A helical minibinder against the fructose-specific IIA component of the PTS system

The starting design is a 70-residue, four-helix minibinder that sits with its first two helices against the fructose-specific IIA component of the PTS system from the Terrabacteria group. Every structure and binding outcome here comes from computation, not experiment.

Target: MQLTQLINENLVNLNLKSSTKEEVIKELVSVLDENDRLLDRDALEKAVFEREKTFSTGIGMGVAIPHGKSSGVKQPSLVFGRKLEGIDFESTDGKPAKIFFLIAVPENSDAAHLKLLSKLSRSLMHEEIRNKLLEAKEKHEIIDILNQGGEL

Starting design: MEEEIRRKVKEALRKLKNTPDGAKLNLFYLYAVEGGDEEARRRLEEILDRAETAEEIAEAVKRAVERFFR

Here is the predicted structure of the unmutated complex.
Amino acid sequence: MQLTQLINENLVNLNLKSSTKEEVIKELVSVLDENDRLLDRDALEKAVFEREKTFSTGIGMGVAIPHGKSSGVKQPSLVFGRKLEGIDFESTDGKPAKIFFLIAVPENSDAAHLKLLSKLSRSLMHEEIRNKLLEAKEKHEIIDILNQGGEL
Amino acid sequence: MEEEIRRKVKEALRKLKNTPDGAKLNLFYLYAVEGGDEEARRRLEEILDRAETAEEIAEAVKRAVERFFR
Repeated sequence: MQLTQLINENLVNLNLKSSTKEEVIKELVSVLDENDRLLDRDALEKAVFEREKTFSTGIGMGVAIPHGKSSGVKQPSLVFGRKLEGIDFESTDGKPAKIFFLIAVPENSDAAHLKLLSKLSRSLMHEEIRNKLLEAKEKHEIIDILNQGGEL
Repeated sequence: MEEEIRRKVKEALRKLKNTPDGAKLNLFYLYAVEGGDEEARRRLEEILDRAETAEEIAEAVKRAVERFFR
């Protein structure tokens, strides 16, 4: 399964407006809602916030990977968001998050959930990929960068 | 069972708070546990059972990341 099967240009937001952790999660979820990916937006938001309670998905290096598995999700989806100014996401390394990947999967989609987390974890370890995502000027560049990491 | 590994990871992340090594641990947890890699999960459990200090955790996680994220 390729990451690009789960994300298209309509699921890319290059200029998030949010200023807080709670706001950015809701803004990313709204991208799914606006693209008809959700049956119940509140259910997904609840699942994502519940995961954040354990310890932050702001993994560091400017990256956060909020995620949730919920019956409120129609199909496995990936959202990319960026805020170049950075948002305090309570990240493990104490640095602001600038790159956000929201992973949303239906309740019965264990395989998709596992593959998305595995591929993103491996890809986002590479500084070259993170830098390209920060430098992208158009939404299609995000999709192209994710394809270039195709051995994800 | 999964709550126990999450509790141990949370404690380890606290010891590595505000460090690059904490970021590596958090990422490895996502890959191993939430990403469902059984071999990596067993390795993470071994690290959490054996390492006591932040330095021991950081070194072991660094080696695990190098092995699994080639």

The binder's Val9, Lys10, Leu13, Asn26 and Tyr29 gather around Phe55 in a target loop. Along helix 2, Leu27 rests on target Ser121 and Met125, Tyr31 meets target Ser118, and Glu34 forms a salt bridge with target Arg51 and a hydrogen bond with target His67. This is our initial baseline, and all changes are made in the binder.

Changing Tyr29 to Glu and Glu34 to Arg is predicted to be strongly deleterious. No reliable pose emerges. Plausibly, target Phe55 loses an aromatic neighbor while target Arg51 faces a like charge. The baseline stands.

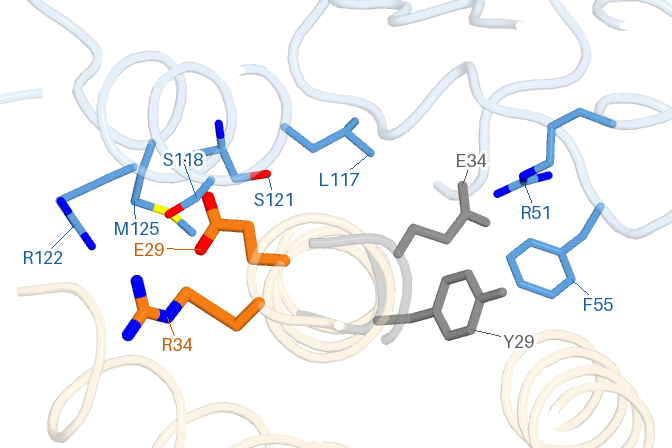
Tyr29 to Glu and Glu34 to Arg, laid onto the earlier pose, with old side chains gray, new ones orange and target residues, including Arg51 and Phe55, blue. Here and below, any dashes link polar atoms that lie close in one sampled model; the discussion ignores those that don't recur across predictions.

With Leu30 to His and Tyr31 to Phe, predicted affinity is lower. His30 bonds to target Arg51 and leans on target Ile65, both only grazed by leucine, while Phe31 stays against target Ser118. Burying a polar ring may cost more than its hydrogen bond returns, though the missing hydroxyl could also matter. Neither change is kept.

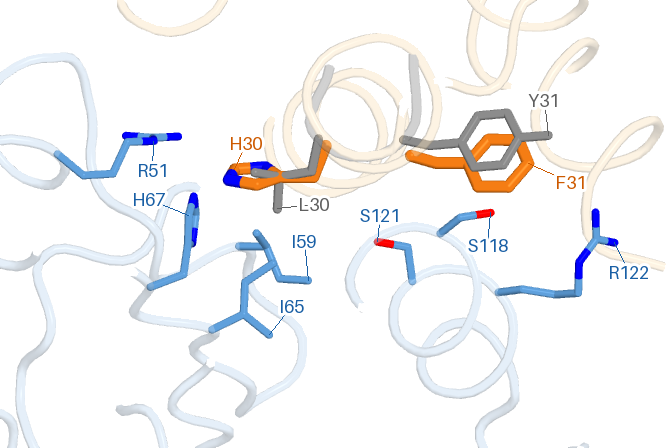
Leu30 to His and Tyr31 to Phe, with target Arg51, Ile65 and Ser118.

Arg6 to Trp with Phe68 to Arg is computed to be unfavorable and is dropped. Both original residues lie at the fringe. Trp6 reaches target Thr54 from helix 1, but Arg68 in helix 4 finds no lasting partner, perhaps repelled by target Arg122. Binder Asn26 also leaves target Ile59.

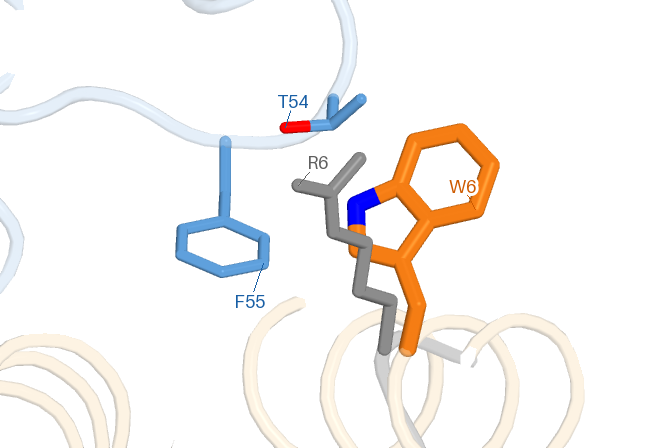
Arg6 to Trp, beside target Thr54 and Phe55.

Together, Val9 to Ile, Asn26 to His and Arg43 to Glu are predicted to be beneficial. His26 keeps the asparagine's contacts, including hydrogen bonds to the target's Ser56 backbone and Thr92, and adds packing on target Thr57 and a bond to the target's Gly58 backbone. Ile9 stays on target Phe55, binder Lys10 gains target Thr54, and position 43 in helix 3 remains outside the interface. The ring's fit to the loop is a likely explanation, though it is not isolated. This design becomes the baseline.

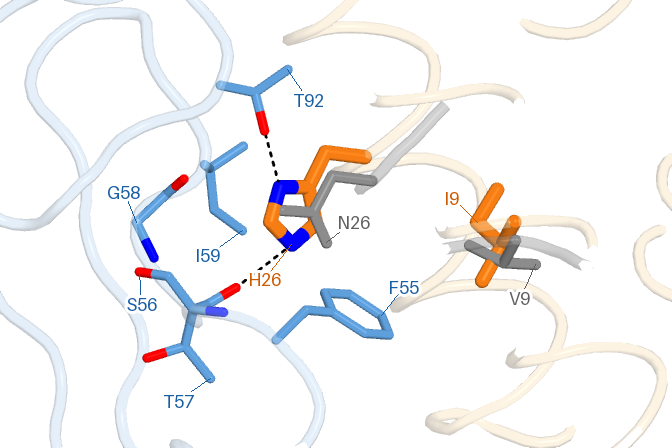
Asn26 to His and Val9 to Ile, with target Phe55 through Ile59 and Thr92.

Asn18 to Glu, Phe68 to Val and Phe69 to Tyr give much lower predicted affinity and are set aside. Loop residue 18 keeps its backbone bond to target Thr92, residue 68 keeps its own to target Arg122, and Tyr69 adds bonds to the target backbone. Binder Lys10 and Ala23 lose some packing, but the contacts hardly explain so large a drop.

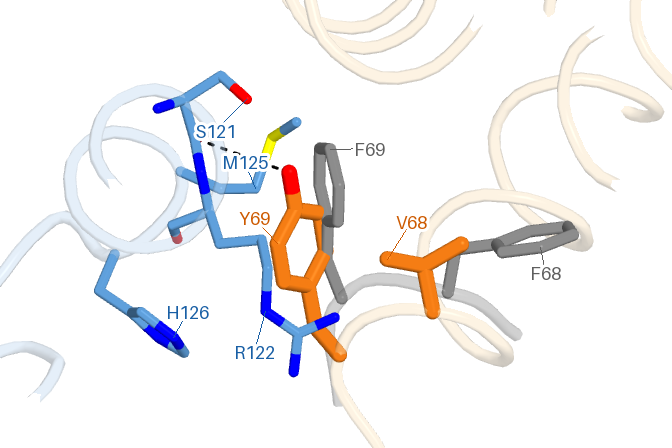
Phe68 to Val and Phe69 to Tyr, near target Ser121, Arg122 and Met125.

Changing His26 to Leu and Glu34 to Phe is computed to be highly unfavorable. The binder no longer settles convincingly on the target. Neither new side chain can hydrogen bond, so the polar links to the target's loop, Arg51 and His67 are presumably lost. The baseline is unchanged.

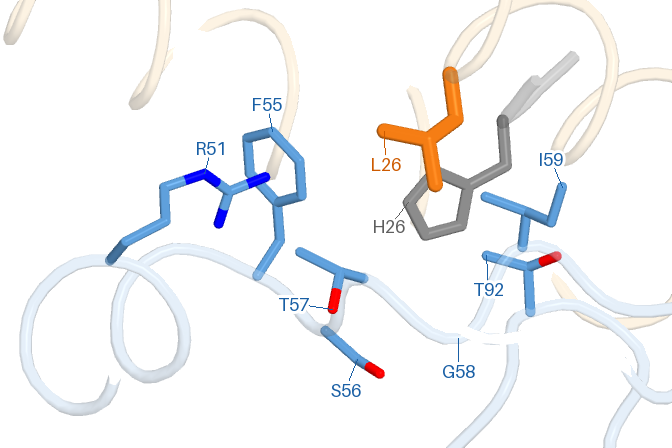
His26 to Leu, with target Phe55, Ser56, Gly58 and Thr92.

For Arg6 to Leu with Leu30 to Ile, predicted affinity is higher. Leu6 lies on target Thr54 and Phe55, where arginine had no stable contact. Ile30 retains target Ile59 and also reaches target Leu117 and Ser121. Both add nonpolar packing, so either could be responsible, and both enter the baseline.

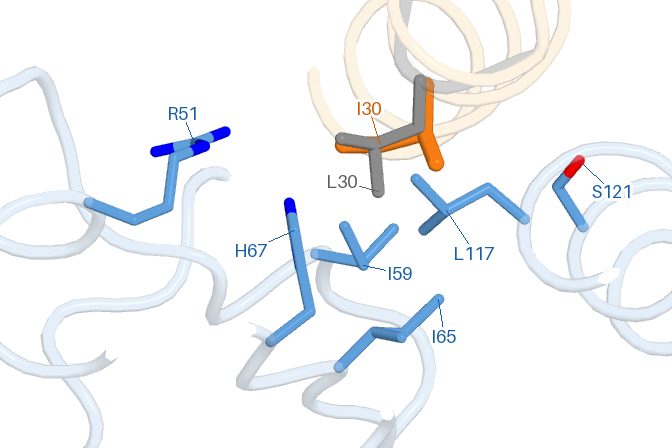
Leu30 to Ile, among target Ile59, Leu117 and Ser121.

Lys24 to Leu and Leu27 to Asp are predicted to be severely deleterious and are discarded. Position 24 only brushes target Met125 either way. Leu27, however, nestles among target Ile59, Met61, Ser121, Leu124 and Met125, and aspartate retains only the serine, through a hydrogen bond. A short, charged side chain probably suits this greasy patch poorly.

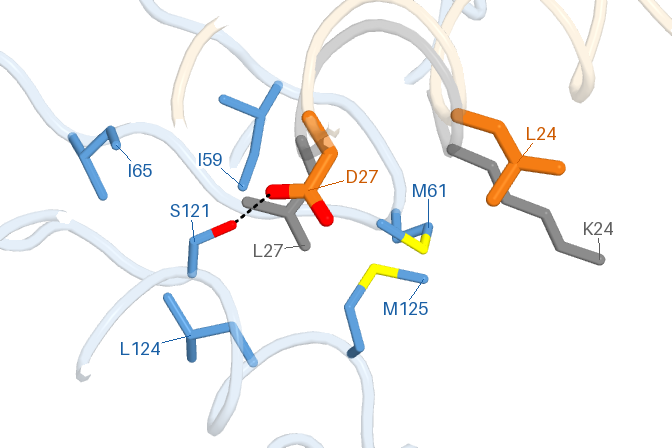
Lys24 to Leu and Leu27 to Asp, with target Ile59, Ser121 and Met125.

The design with Pro20 to Glu and Asp37 to Asn is computed to be favorable and becomes the baseline. Loop residue Asn37 makes a hydrogen bond to target Ser118 that aspartate lacked, although binder Tyr31 loses one to target Arg122. Position 20, early in helix 2, still only skims target Asp93. The new bond may help, but so might an effect on the helix itself.

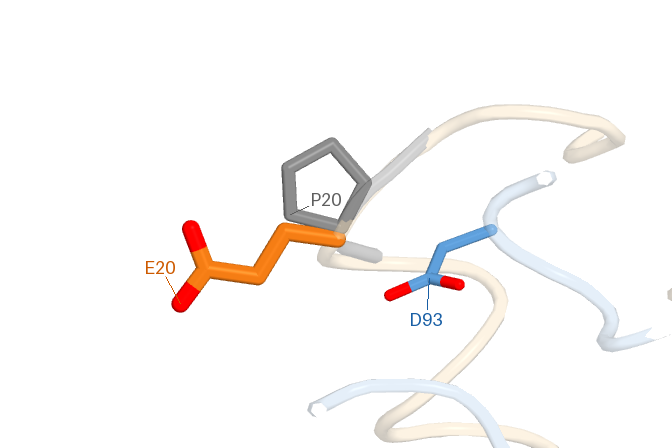
Pro20 to Glu, near target Asp93.

Predicted affinity is far lower with Asn18 to Thr, Glu34 to Lys and Phe69 to Ala. Thr18 preserves the backbone bond, but Lys34 puts a positive charge beside target Arg51 in place of the salt bridge, and Ala69 gives up packing on target Arg122. Repulsion and lost bulk probably both contribute. The baseline holds.

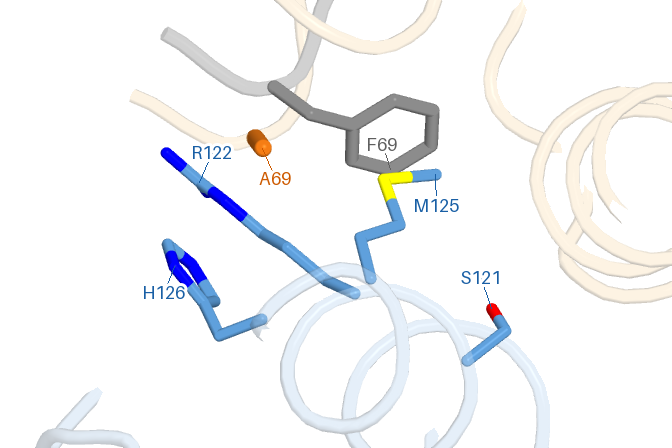
Phe69 to Ala, with target Arg122, Met125 and His126.

Thr19 to Tyr with Ile30 to Leu is computed to be very unfavorable and is not kept. Tyr19 engages target Asp93 and Lys95 from a previously marginal position, but neighboring Asn18 loses its backbone bond to target Thr92. Leu30 holds target Leu117 and lets go of target Ser121. The bulky ring may displace the binder's loop, and leucine may fit less snugly.

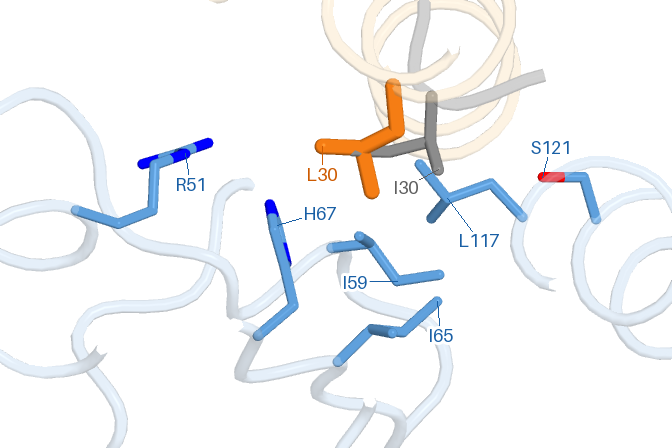
Ile30 to Leu, among target Ile59, Leu117 and Ser121.

Changing Leu27 to Val and Tyr31 to Leu lowers predicted affinity sharply. Val27 no longer reaches target Leu124, Leu31 loses target Arg122, and binder Asn37 loses its hydrogen bond. Hydrophobicity without enough reach seems insufficient, and the baseline stays.

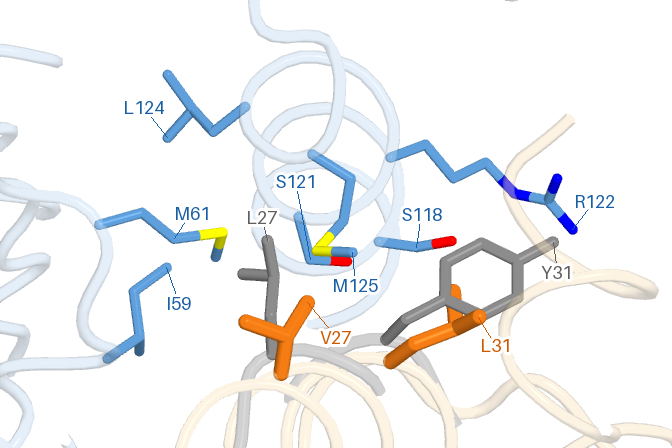
Leu27 to Val and Tyr31 to Leu, with target Ser118, Arg122 and Leu124.

Leu13 to Glu and Ile30 to Met are predicted to be strongly deleterious and are dropped. Glu13 bonds to target Thr92 but brings a charge against target Phe55. Met30 trades target Leu117 and Ser121 for Ile59. Binder His26 loses its bonds to target Gly58 and Thr92, suggesting a disturbed grip on the loop.

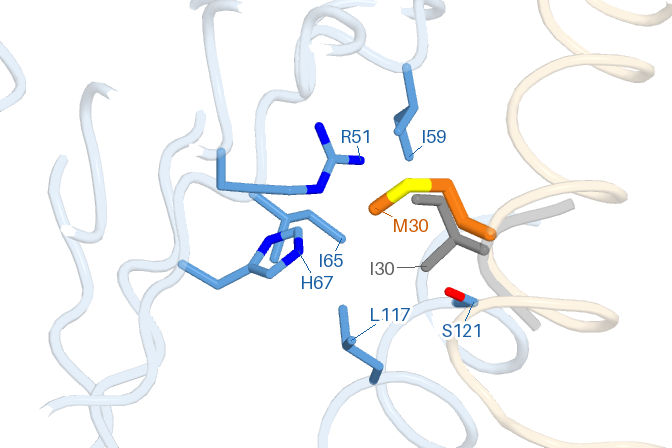
Ile30 to Met, with target Ile59, Leu117 and Ser121.

The combination of Tyr31 to Asn, Gly35 to Trp and Phe69 to Thr is computed to be highly unfavorable. Asn31 swaps packing for bonds to target Ser118 and Ser121, while Thr69 keeps its partners. Where glycine hardly touched, Trp35 presses into target Ile65, Ile103 and Leu117. Its bulk may shift the binder, since Lys10 and His26 each lose a bond to target backbone. None is carried forward.

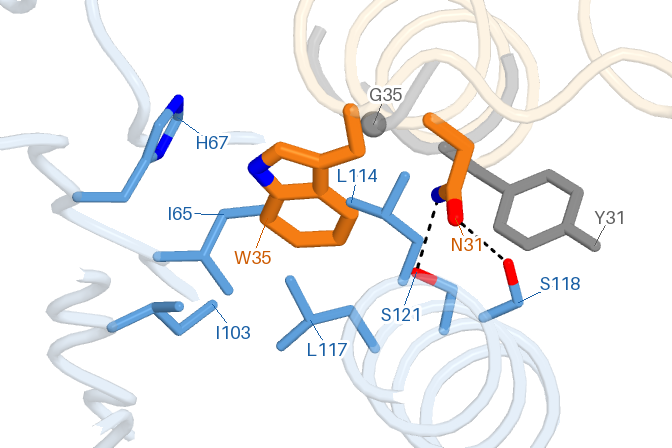
Gly35 to Trp and Tyr31 to Asn, with the old binder laid onto the new pose, near target Ile65, Ile103 and Ser118.

With Leu6 to Phe, Leu13 to Val and Glu34 to Lys, predicted affinity is much lower. Both helix 1 positions still touch target Phe55, but Lys34 abandons target Arg51 and His67, and binder His26 loses part of its hold. The charge reversal is the likeliest cause. The baseline remains.

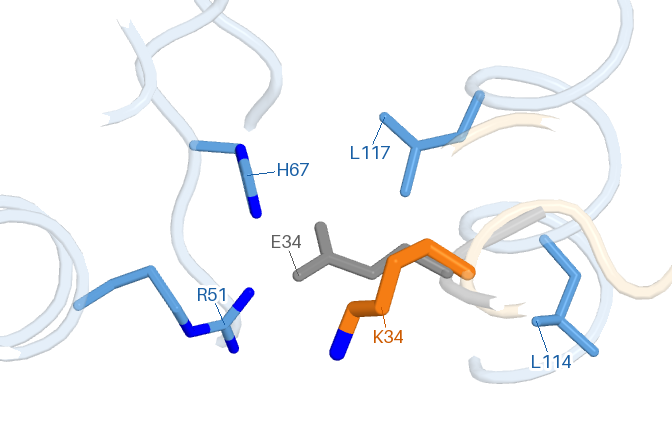
Glu34 to Lys, with target Arg51, His67, Leu114 and Leu117.

Leu27 to Gln with Ile30 to Phe is predicted to be severely deleterious and is set aside. Gln27 loses target Ser121 and Leu124. Phe30 spreads onto target Ile59, Ile65 and His67 but also leaves the serine. Added polarity at one site and crowding at the other could explain the result.

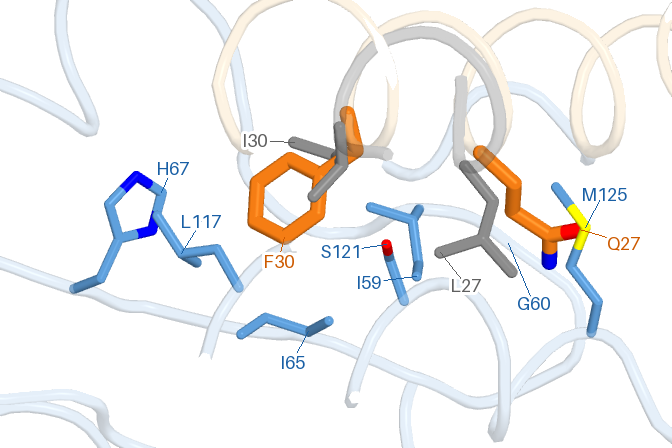
Leu27 to Gln and Ile30 to Phe, with target Ile59, His67, Ser121 and Met125.

Changing Asn18 to Gly, Tyr31 to Phe and Gly35 to Glu is computed to be very unfavorable. Gly18 keeps the backbone bond, Phe31 loses target Arg122, and Glu35 settles on target Leu114, Leu117 and Ser118. Binder Ala23 and Leu27 lose packing, so a side chain at position 35 may again nudge helix 2. These changes are not kept.

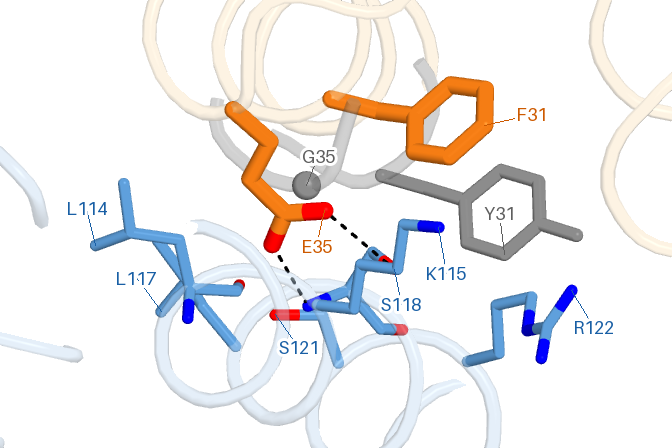
Gly35 to Glu and Tyr31 to Phe, with target Leu114, Ser118 and Arg122.

The best design carries Arg6 to Leu, Val9 to Ile, Pro20 to Glu, Asn26 to His, Leu30 to Ile, Asp37 to Asn and Arg43 to Glu. Its predicted affinity is far higher than the starting design's, and its interface is modelled with confidence.

Final design: MEEEILRKIKEALRKLKNTEDGAKLHLFYIYAVEGGNEEARRELEEILDRAETAEEIAEAVKRAVERFFR

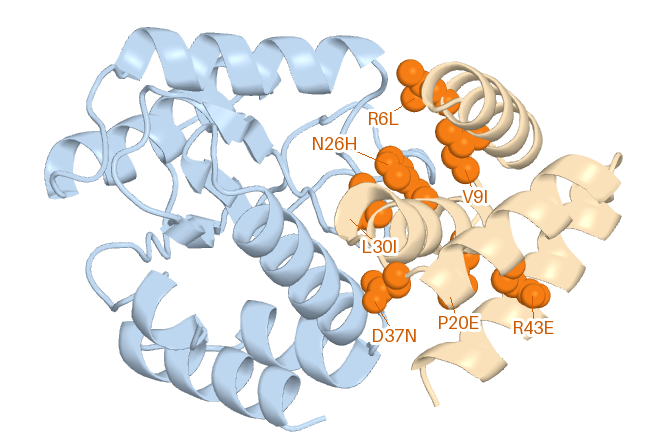
The final complex, with the target pale blue, the binder pale orange and side chains that differ from the start as orange spheres.

Because the changes come in groups, the preferences at single positions are inferences. The predictions favor a nonpolar collar of binder Leu6, Ile9, Leu13 and Tyr29 around target Phe55, with His26 bonding to that loop's backbone and Glu34 paired with target Arg51 and His67. Against the target surface from Leu117 to Met125, they favor the binder's aliphatic Leu27 and Ile30, aromatic Tyr31 and Phe69, and hydrogen-bonding Asn37. They argue against a positive charge at binder position 34, polar or shorter residues at 27, rings at 30 and bulk at 35. Extra contacts are generally not predicted to pay when they loosen His26 or the packing of helix 2.